A tryptophan lies on the target strand that pairs with the binder's first strand, in a site that extends across neighboring loops to a patch of aromatic and charged residues. The target is an NTF2 fold immunity protein domain-containing protein from Bacteroidales, and the binder is an 83-residue minibinder. All structures here are computed, and every outcome rests on a predicted interface score instead of a measured affinity.

Target sequence: MDDVTKKTIEELVLNFISEMNEWEKFCNNLKKENTQLSWNEKQDMMKQKVASIFIKYCTNKERKMSRPNALSWGSEGSYIYDSKEEKTVDIQESRKNRFIVITQNDNKYLQYVIVKKDNKYLIDSKKRRFLDEDKWYVDYL

Starting binder: QLNYVLDVESFEEYQEFLEAMAEYEEILASGNPEVKDIKHYLRIFETDPDYRFDLSYGAYRYKKEGKTVLDFLKDLDAEEEAD

Computed backbone of the complex, before any changes:
Amino acid sequence: MDDVTKKTIEELVLNFISEMNEWEKFCNNLKKENTQLSWNEKQDMMKQKVASIFIKYCTNKERKMSRPNALSWGSEGSYIYDSKEEKTVDIQESRKNRFIVITQNDNKYLQYVIVKKDNKYLIDSKKRRFLDEDKWYVDYL
Amino acid sequence: QLNYVLDVESFEEYQEFLEAMAEYEEILASGNPEVKDIKHYLRIFETDPDYRFDLSYGAYRYKKEGKTVLDFLKDLDAEEEAD
């Protein structure tokens, strides 16, 4: 795998993490806002914004029971996605047009699967592993 | 702290979610042999609020579709083995 491809894939994952962190901040601020918006209207805004992130960065597959179709996000200081805390530790080509970015935070490894489709790189799925275990388990983006 | 939005229309549906989450936790704590990686799921439930919510919500959605929390856990096991 050449250095340009490696950099492209890493930037894809780090940019996704950054935009998801911005979405979490948006949700916290919108929840606090004293506006004329109903809670249902605020939820629709949250869903629409995260759905646009998934359209930009992720493969088009049904994620029925998780983001972007179910909403969860961290409070300040407890974000699910935080580019300051989640760091790249490995990048691999697992097969033609399939790549893996492994990141680490304080308590786990994360594995992002990237596919190349129609000359575009998209995040397909995520797995997690505890730092002291060897097995990867299904996660949700 | 984890924040979330439940797609529920009533206090009764909110209580159904809480019941699904409690059933999920009870199955894990009982050591049900039909769940292959039960210690791992229990560790997630105890230590990771985001995964805890995602898994609890999945269990709740199964119950709304007429399936069981055990069905959800068995399908999750099957998905992990396929990868």
């Amino acid at each position: 795998m050449d250095d340009v491809t490696k950099k492209t894939i890493e930037e894809l994952v780090l940019n996704f993490i950054s935009e998801m962190n911005e979405w979490e901040k948006f949700c916290n601020n919108l929840k606090k806002e004293n506006t004329q918006l109903s809670w249902n209207e605020k939820q629709d805004m949250m869903k629409q914004k995260v759905a646009s992130i998934f359209i930009k960065y992720c493969t088009n597959k049904e994620r029925k029971m998780s983001r972007p179709n179910a909403l969860s996000w961290g409070s300040e200081g407890s974000y699910i996605y935080d580019s300051k805390e989640e760091k790249t530790v490995d990048i691999q080509e697992s097969r033609k047009n399939r790549f893996i970015v492994i990141t680490q935070n304080d308590n786990k490894y994360l594995q992002y699967v990237i596919v190349k489709k129609d000359n575009k790189y998209l995040i397909d799925s995520k797995k997690r592993r505890f730092l002291d275990e060897d097995k990867w388990y299904v996660d949700y983006l | 702290q984890l924040n979330y939005v439940l797609d529920v229309e009533s206090f009764e549906e909110y209580q159904e979610f809480l019941e699904a989450m409690a059933e999920y936790e009870e199955i894990l704590a009982s050591g049900n042999p039909e769940v292959k990686d039960i210690k791992h799921y229990l560790r997630i439930f105890e230590t990771d609020p985001d995964y805890r919510f995602d898994l609890s919500y999945g269990a709740y959605r199964y119950k709304k579709e007429g399936k069981t929390v055990l069905d959800f856990l068995k399908d999750l096991d099957a998905e992990e083995e396929a990868d």

Each round alters the running best, initially the starting binder, and is compared with it. Changed positions always belong to the binder.

## Round 1: position 43

Changing R to L at position 43, in helix 2, comes out far behind in the prediction. The arginine rests against target F130 and forms salt bridges with target D132 and E133. The leucine variant cannot be placed reliably, so its contacts are unknown, but losing the positive charge beside this acidic pair is a likely cause. R43 stays.

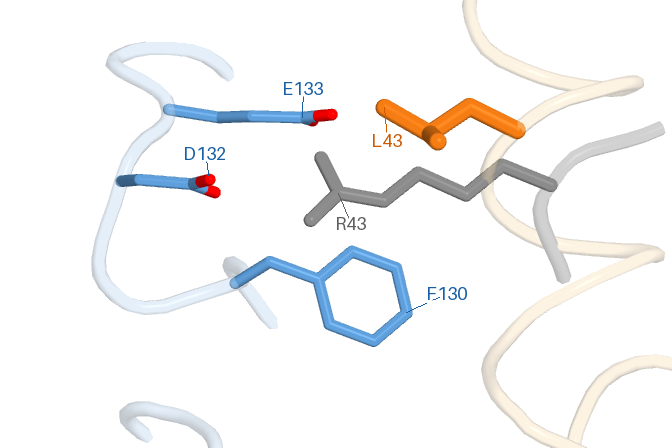
R to L at position 43, with the old side chain in gray, the new one in orange and target F130, D132 and E133 in blue. The close-ups each come from a single predicted structure, whose polar contacts are dashed; a bond that most other predictions lack is treated as absent in the text.

## Round 2: position 2

L to V at position 2, in strand 1, leaves the prediction about level. Leucine lies against target S72, W73 and I80, whereas the shorter valine only grazes S72, W73 and G74. The looser fit appears to cost little, and L2 is retained.

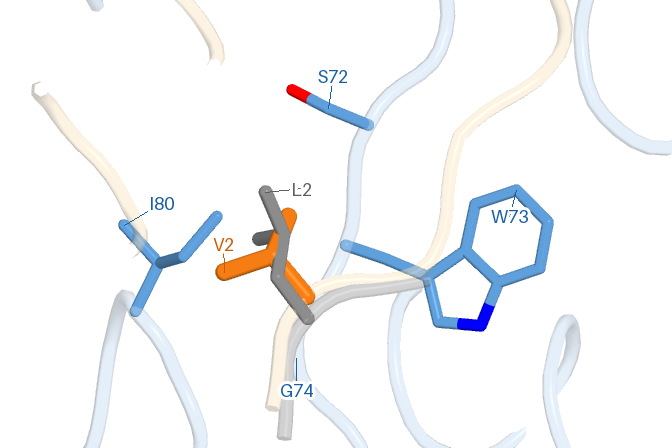
L to V at position 2, beside target S72, W73, G74 and I80.

## Round 3: position 61

In helix 3, R to L at position 61 is computed to be favorable. Arginine makes only marginal contact with target K64 and M65, while leucine settles against both. A nonpolar side chain probably suits the methionine and the lysine's hydrocarbon stem better than another positive charge does. L61 enters the running best.

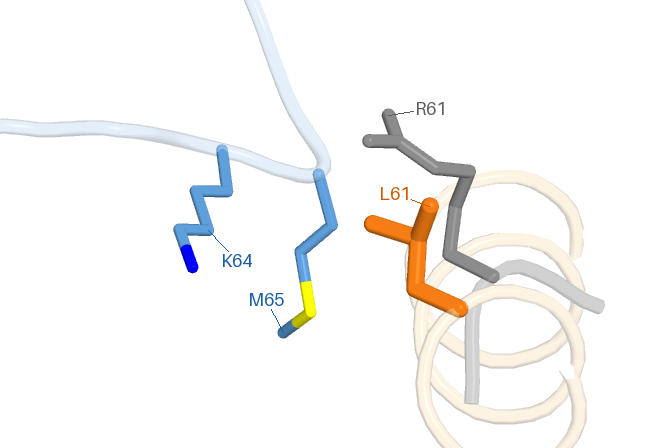
R to L at position 61, with target K64 and M65.

## Round 4: position 2

L to H at position 2 is inferior by the score, so leucine remains. Histidine keeps the contacts with target S72 and I80 and adds W73, which leaves the decline unexplained. One possibility is that a polar ring suits this spot less well than either leucine or valine.

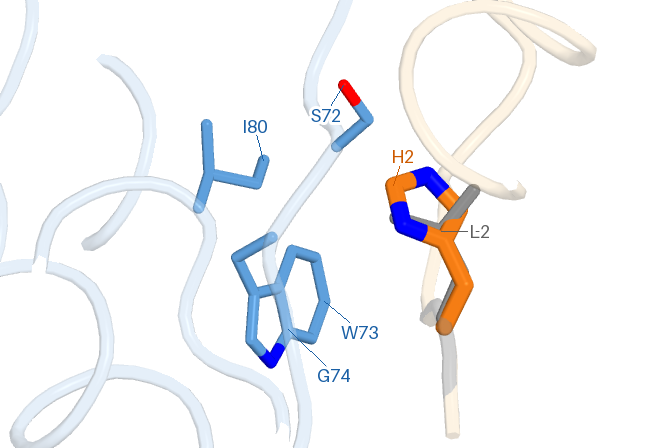
L to H at position 2, near target S72, W73, G74 and I80.

## Round 5: position 54

With D to H at position 54, in helix 3, the design comes out ahead in the prediction and becomes the running best. Before the change, aspartate contacts only target Y140. Histidine keeps that contact, meets target S66, and hydrogen bonds to S72 and the M65 backbone. These gains seem to outweigh losses elsewhere: binder L2 and V5 part from target I80 and W39, respectively, and binder D48 loses its salt bridge to target K108.

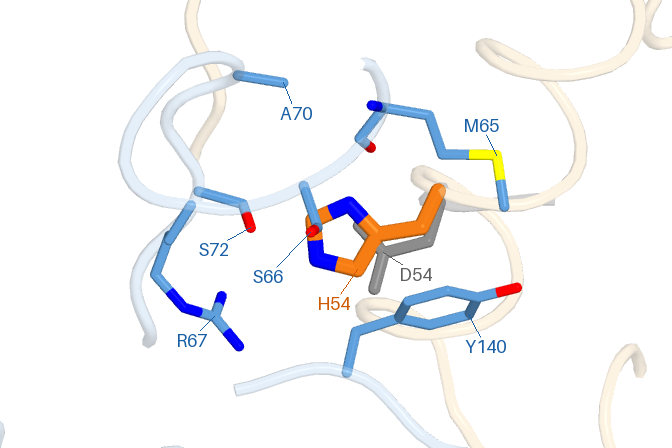
D to H at position 54, among target M65, S66, S72 and Y140.

## Round 6: position 54

H to K at position 54 is computed to be roughly neutral, and H54 stays. Lysine still contacts target S66 and Y140, but trades histidine's hydrogen bonds for one to the Y140 backbone and a salt bridge with D139. It also approaches the like charge of target R67, and binder contacts around target K108 and R128 rearrange. Since histidine and lysine fare alike, what matters may be reaching S66 without a negative charge.

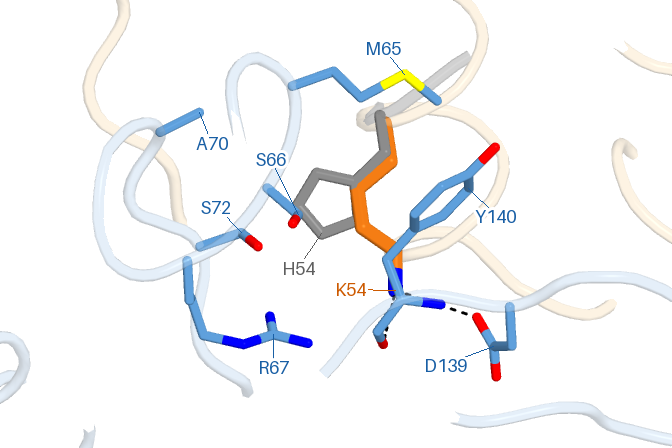
H to K at position 54, with target S66, R67, D139 and Y140.

## Round 7: position 3

The score is about the same after N to V at position 3, in strand 1. Valine gives up asparagine's hydrogen bonds to target K31 and S75, but lies against K31 and preserves both the contact and the backbone hydrogen bond with W73. Backbone pairing may matter more here than side-chain polarity. N3 is kept.

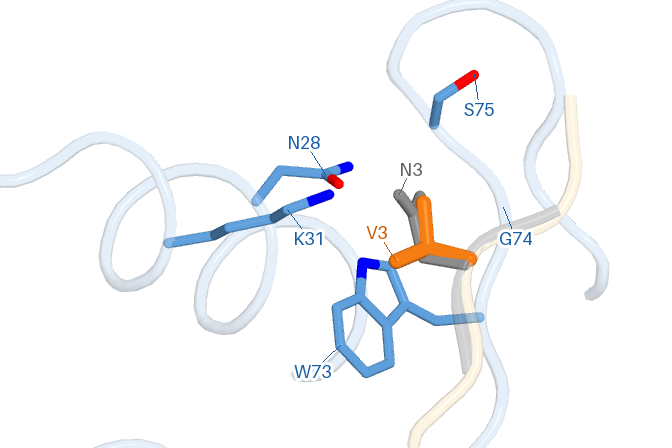
N to V at position 3, beside target K31, W73 and S75.

## Round 8: positions 4 and 40

Together, Y to I at position 4 and H to Y at position 40 come out about even with the running best. In strand 1, isoleucine only brushes target S72, where tyrosine rested. In helix 2, the new tyrosine keeps histidine's contacts with target F130 and Y137 but loses its hydrogen bond to E133. Elsewhere, binder L61 meets target M65, and binder D83 pairs with target R98. Opposing effects could be cancelling, and neither change is carried forward.

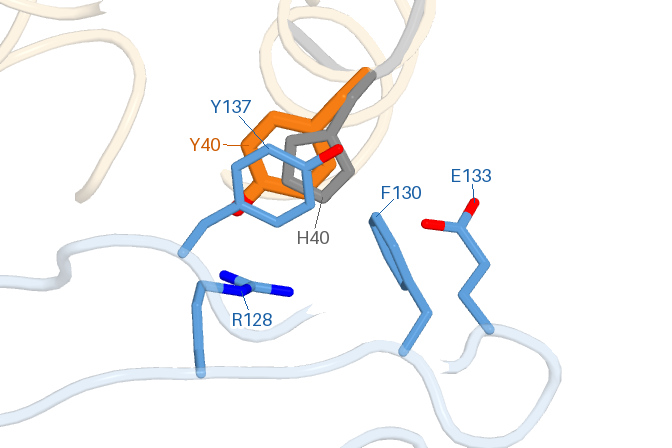
H to Y at position 40, among target R128, F130, E133 and Y137.

## Round 9: positions 7 and 80

The combination of D to P at position 7 and E to N at position 80 is superior by the score. In the loop after strand 1, aspartate scarcely reaches target K47, whereas proline sits against N69 and A70 and may stiffen the backbone. In helix 4, asparagine retains glutamate's contact with target Y137 and its hydrogen bond to the V138 backbone, though not the packing against V138. Binder D48 also regains its salt bridge to target K108. Both changes join the running best, and neither can be credited alone.

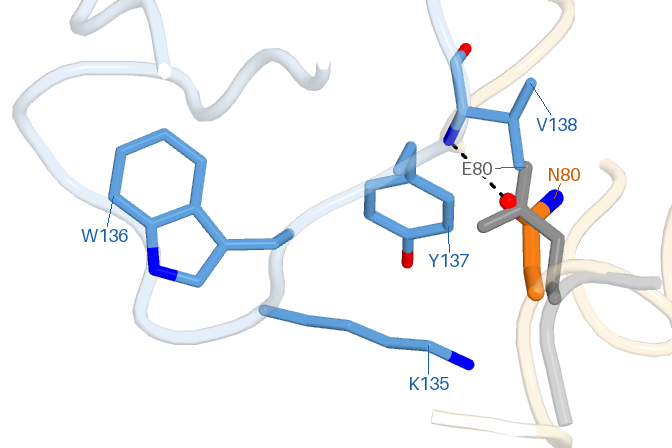
E to N at position 80, near target K135, W136, Y137 and V138.

## Round 10: position 5

V to A at position 5, in strand 1, makes little difference to the prediction. Alanine loses valine's contact with target W73 but keeps Q43 and L71, including the backbone hydrogen bond to L71. The preserved strand pairing may explain the tolerance. V5 remains.

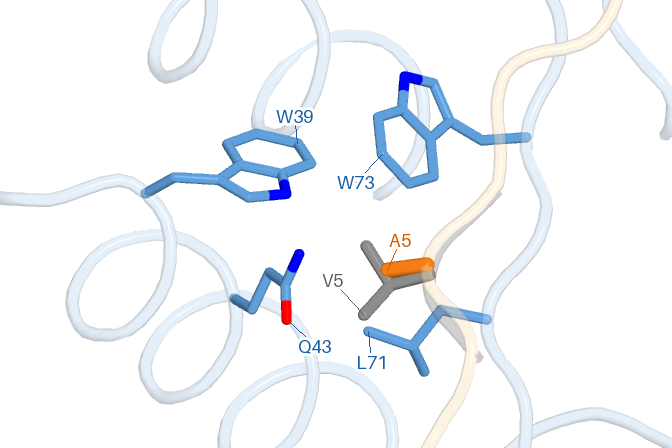
V to A at position 5, with target W39, Q43, L71 and W73.

## Round 11: position 37

A loop change, D to E at position 37, is about equal by the score. Both acids form a salt bridge with target K135 and lean on Y137. The longer glutamate adds a hydrogen bond to Y137 without evident benefit, and D37 is retained.

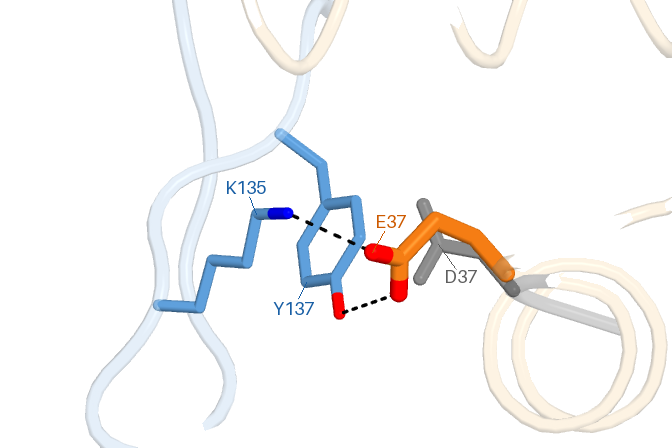
D to E at position 37, beside target K135 and Y137.

## Round 12: position 3

N to T at position 3 comes out neither ahead nor behind. Like valine, threonine loses the hydrogen bonds to target K31 and S75 while contacting K31 and W73 and maintaining backbone pairing with W73. This again suggests that asparagine's side-chain bonds are replaceable. The running best keeps N3.

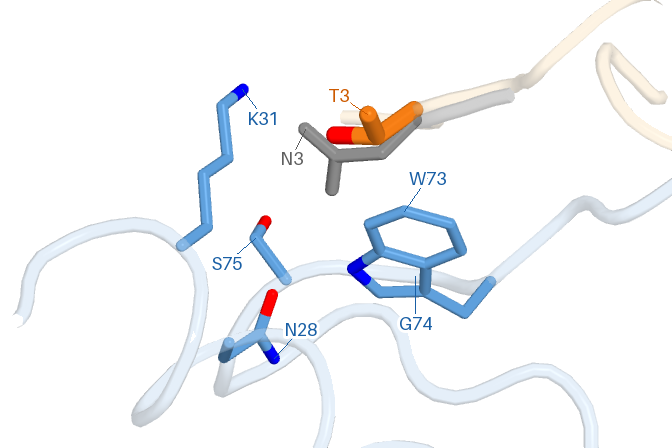
N to T at position 3, near target K31, W73 and S75.

## Round 13: position 4

The prediction holds about steady with Y to S at position 4. Tyrosine lies against target S72, while the small serine only skims L71, S72 and W73. The ring therefore seems to contribute little, although Y4 stays in place.

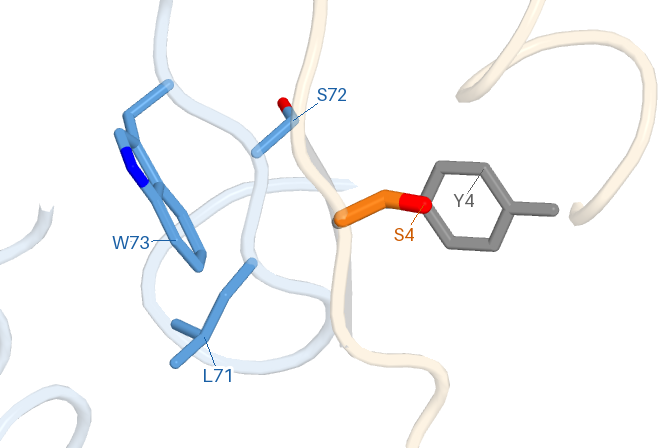
Y to S at position 4, with target L71, S72 and W73.

## Round 14: position 57

Y to H at position 57, in helix 3, is computed to be about neutral and is not adopted. Tyrosine spans target M65 and A70, while histidine reaches only M65. Binder L61 and E65 gain contacts with target M65 and K64, as binder V5 and P7 lose theirs with target W73, N69 and A70. These shifts may offset one another.

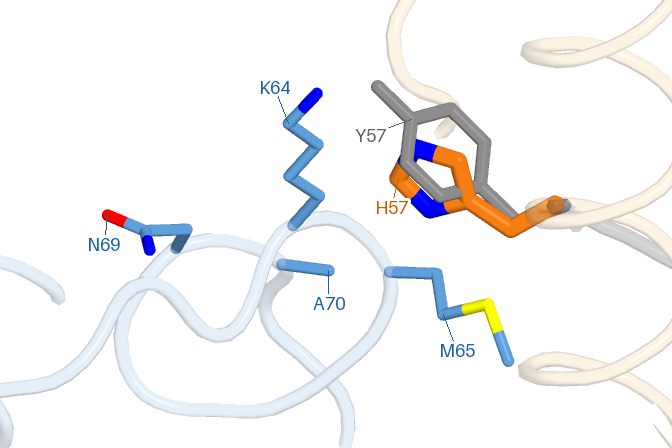
Y to H at position 57, among target K64, M65, N69 and A70.

## Round 15: position 83

At the C terminus, D to Y at position 83 scores much like the running best. Aspartate forms a salt bridge with target K127, which tyrosine hardly reaches. That terminal charge pair appears dispensable, perhaps because chain ends tend to be mobile. D83 remains.

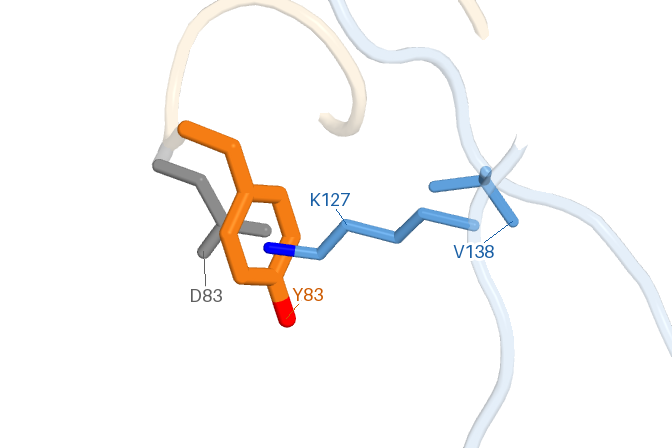
D to Y at position 83, beside target K127 and V138.

## Round 16: position 4

Y to N at position 4 finishes roughly level in the prediction, and Y4 is kept. Asparagine contacts target S72 just as tyrosine does. Taken with the serine variant, this suggests that the position has little preference for side-chain size.

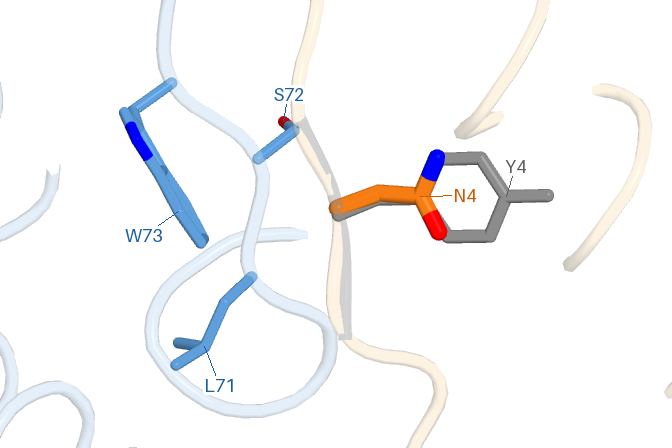
Y to N at position 4, near target L71, S72 and W73.

## Round 17: position 44

In helix 2, I to A at position 44 comes out ahead in the prediction. Isoleucine presses against target R128 and F130, whereas alanine makes only glancing contact with them. Binder H40, one helical turn away, now lies against R128 and hydrogen bonds to it, so the smaller side chain plausibly makes room for that interaction. A44 enters the running best.

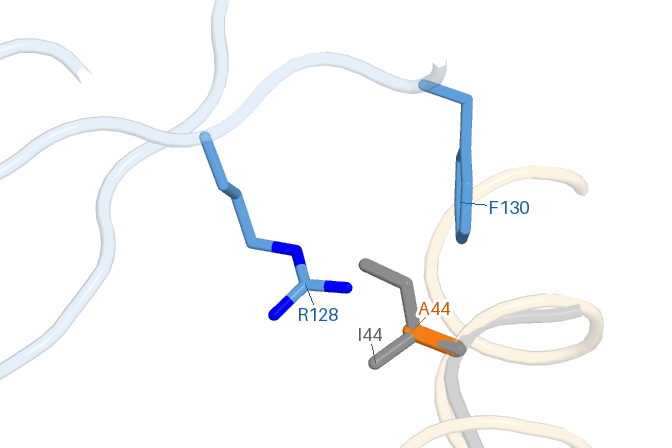
I to A at position 44, with target R128 and F130.

## The resulting interface

The best design overall carries P7, A44, H54, L61 and N80. It is far superior to the start by the score, and its interface is predicted with confidence.

Final binder: QLNYVLPVESFEEYQEFLEAMAEYEEILASGNPEVKDIKHYLRAFETDPDYRFHLSYGAYLYKKEGKTVLDFLKDLDAENEAD

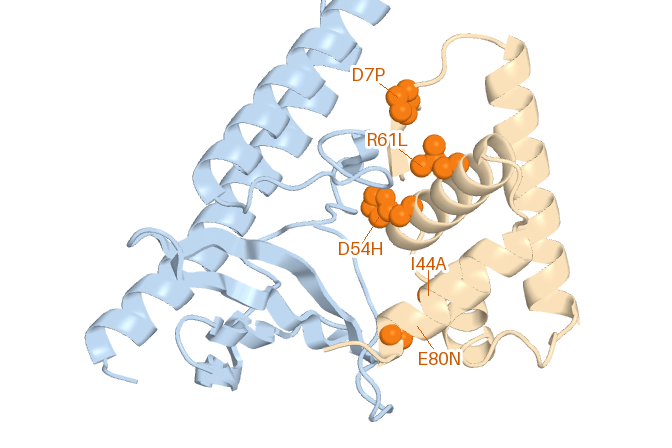
The whole final complex, with the target in pale blue, the binder in pale orange and side chains that differ from the start as orange spheres.

The predictions favor a binder whose N-terminal segment pairs, backbone to backbone, with target L71, W73 and S75. Side chains at binder positions 3 to 5 tolerate the replacements tried, while position 2 does better with leucine or valine than with histidine. Along helix 3, the preferred residues are histidine or lysine at position 54, near target S66 and Y140, and a nonpolar leucine at position 61, beside target K64. Binder D50 pairs with target R67 in both the first and final models, but its importance is untested.

On helix 2, the predictions favor arginine at position 43, facing target D132 and E133, and a small residue at position 44, with binder H40 reaching target R128. Binder P7 and N80 are supported only as a pair. The choices to avoid are aspartate at position 54, arginine at 61, isoleucine at 44, histidine at 2 and, above all, leucine in place of the charged arginine at 43.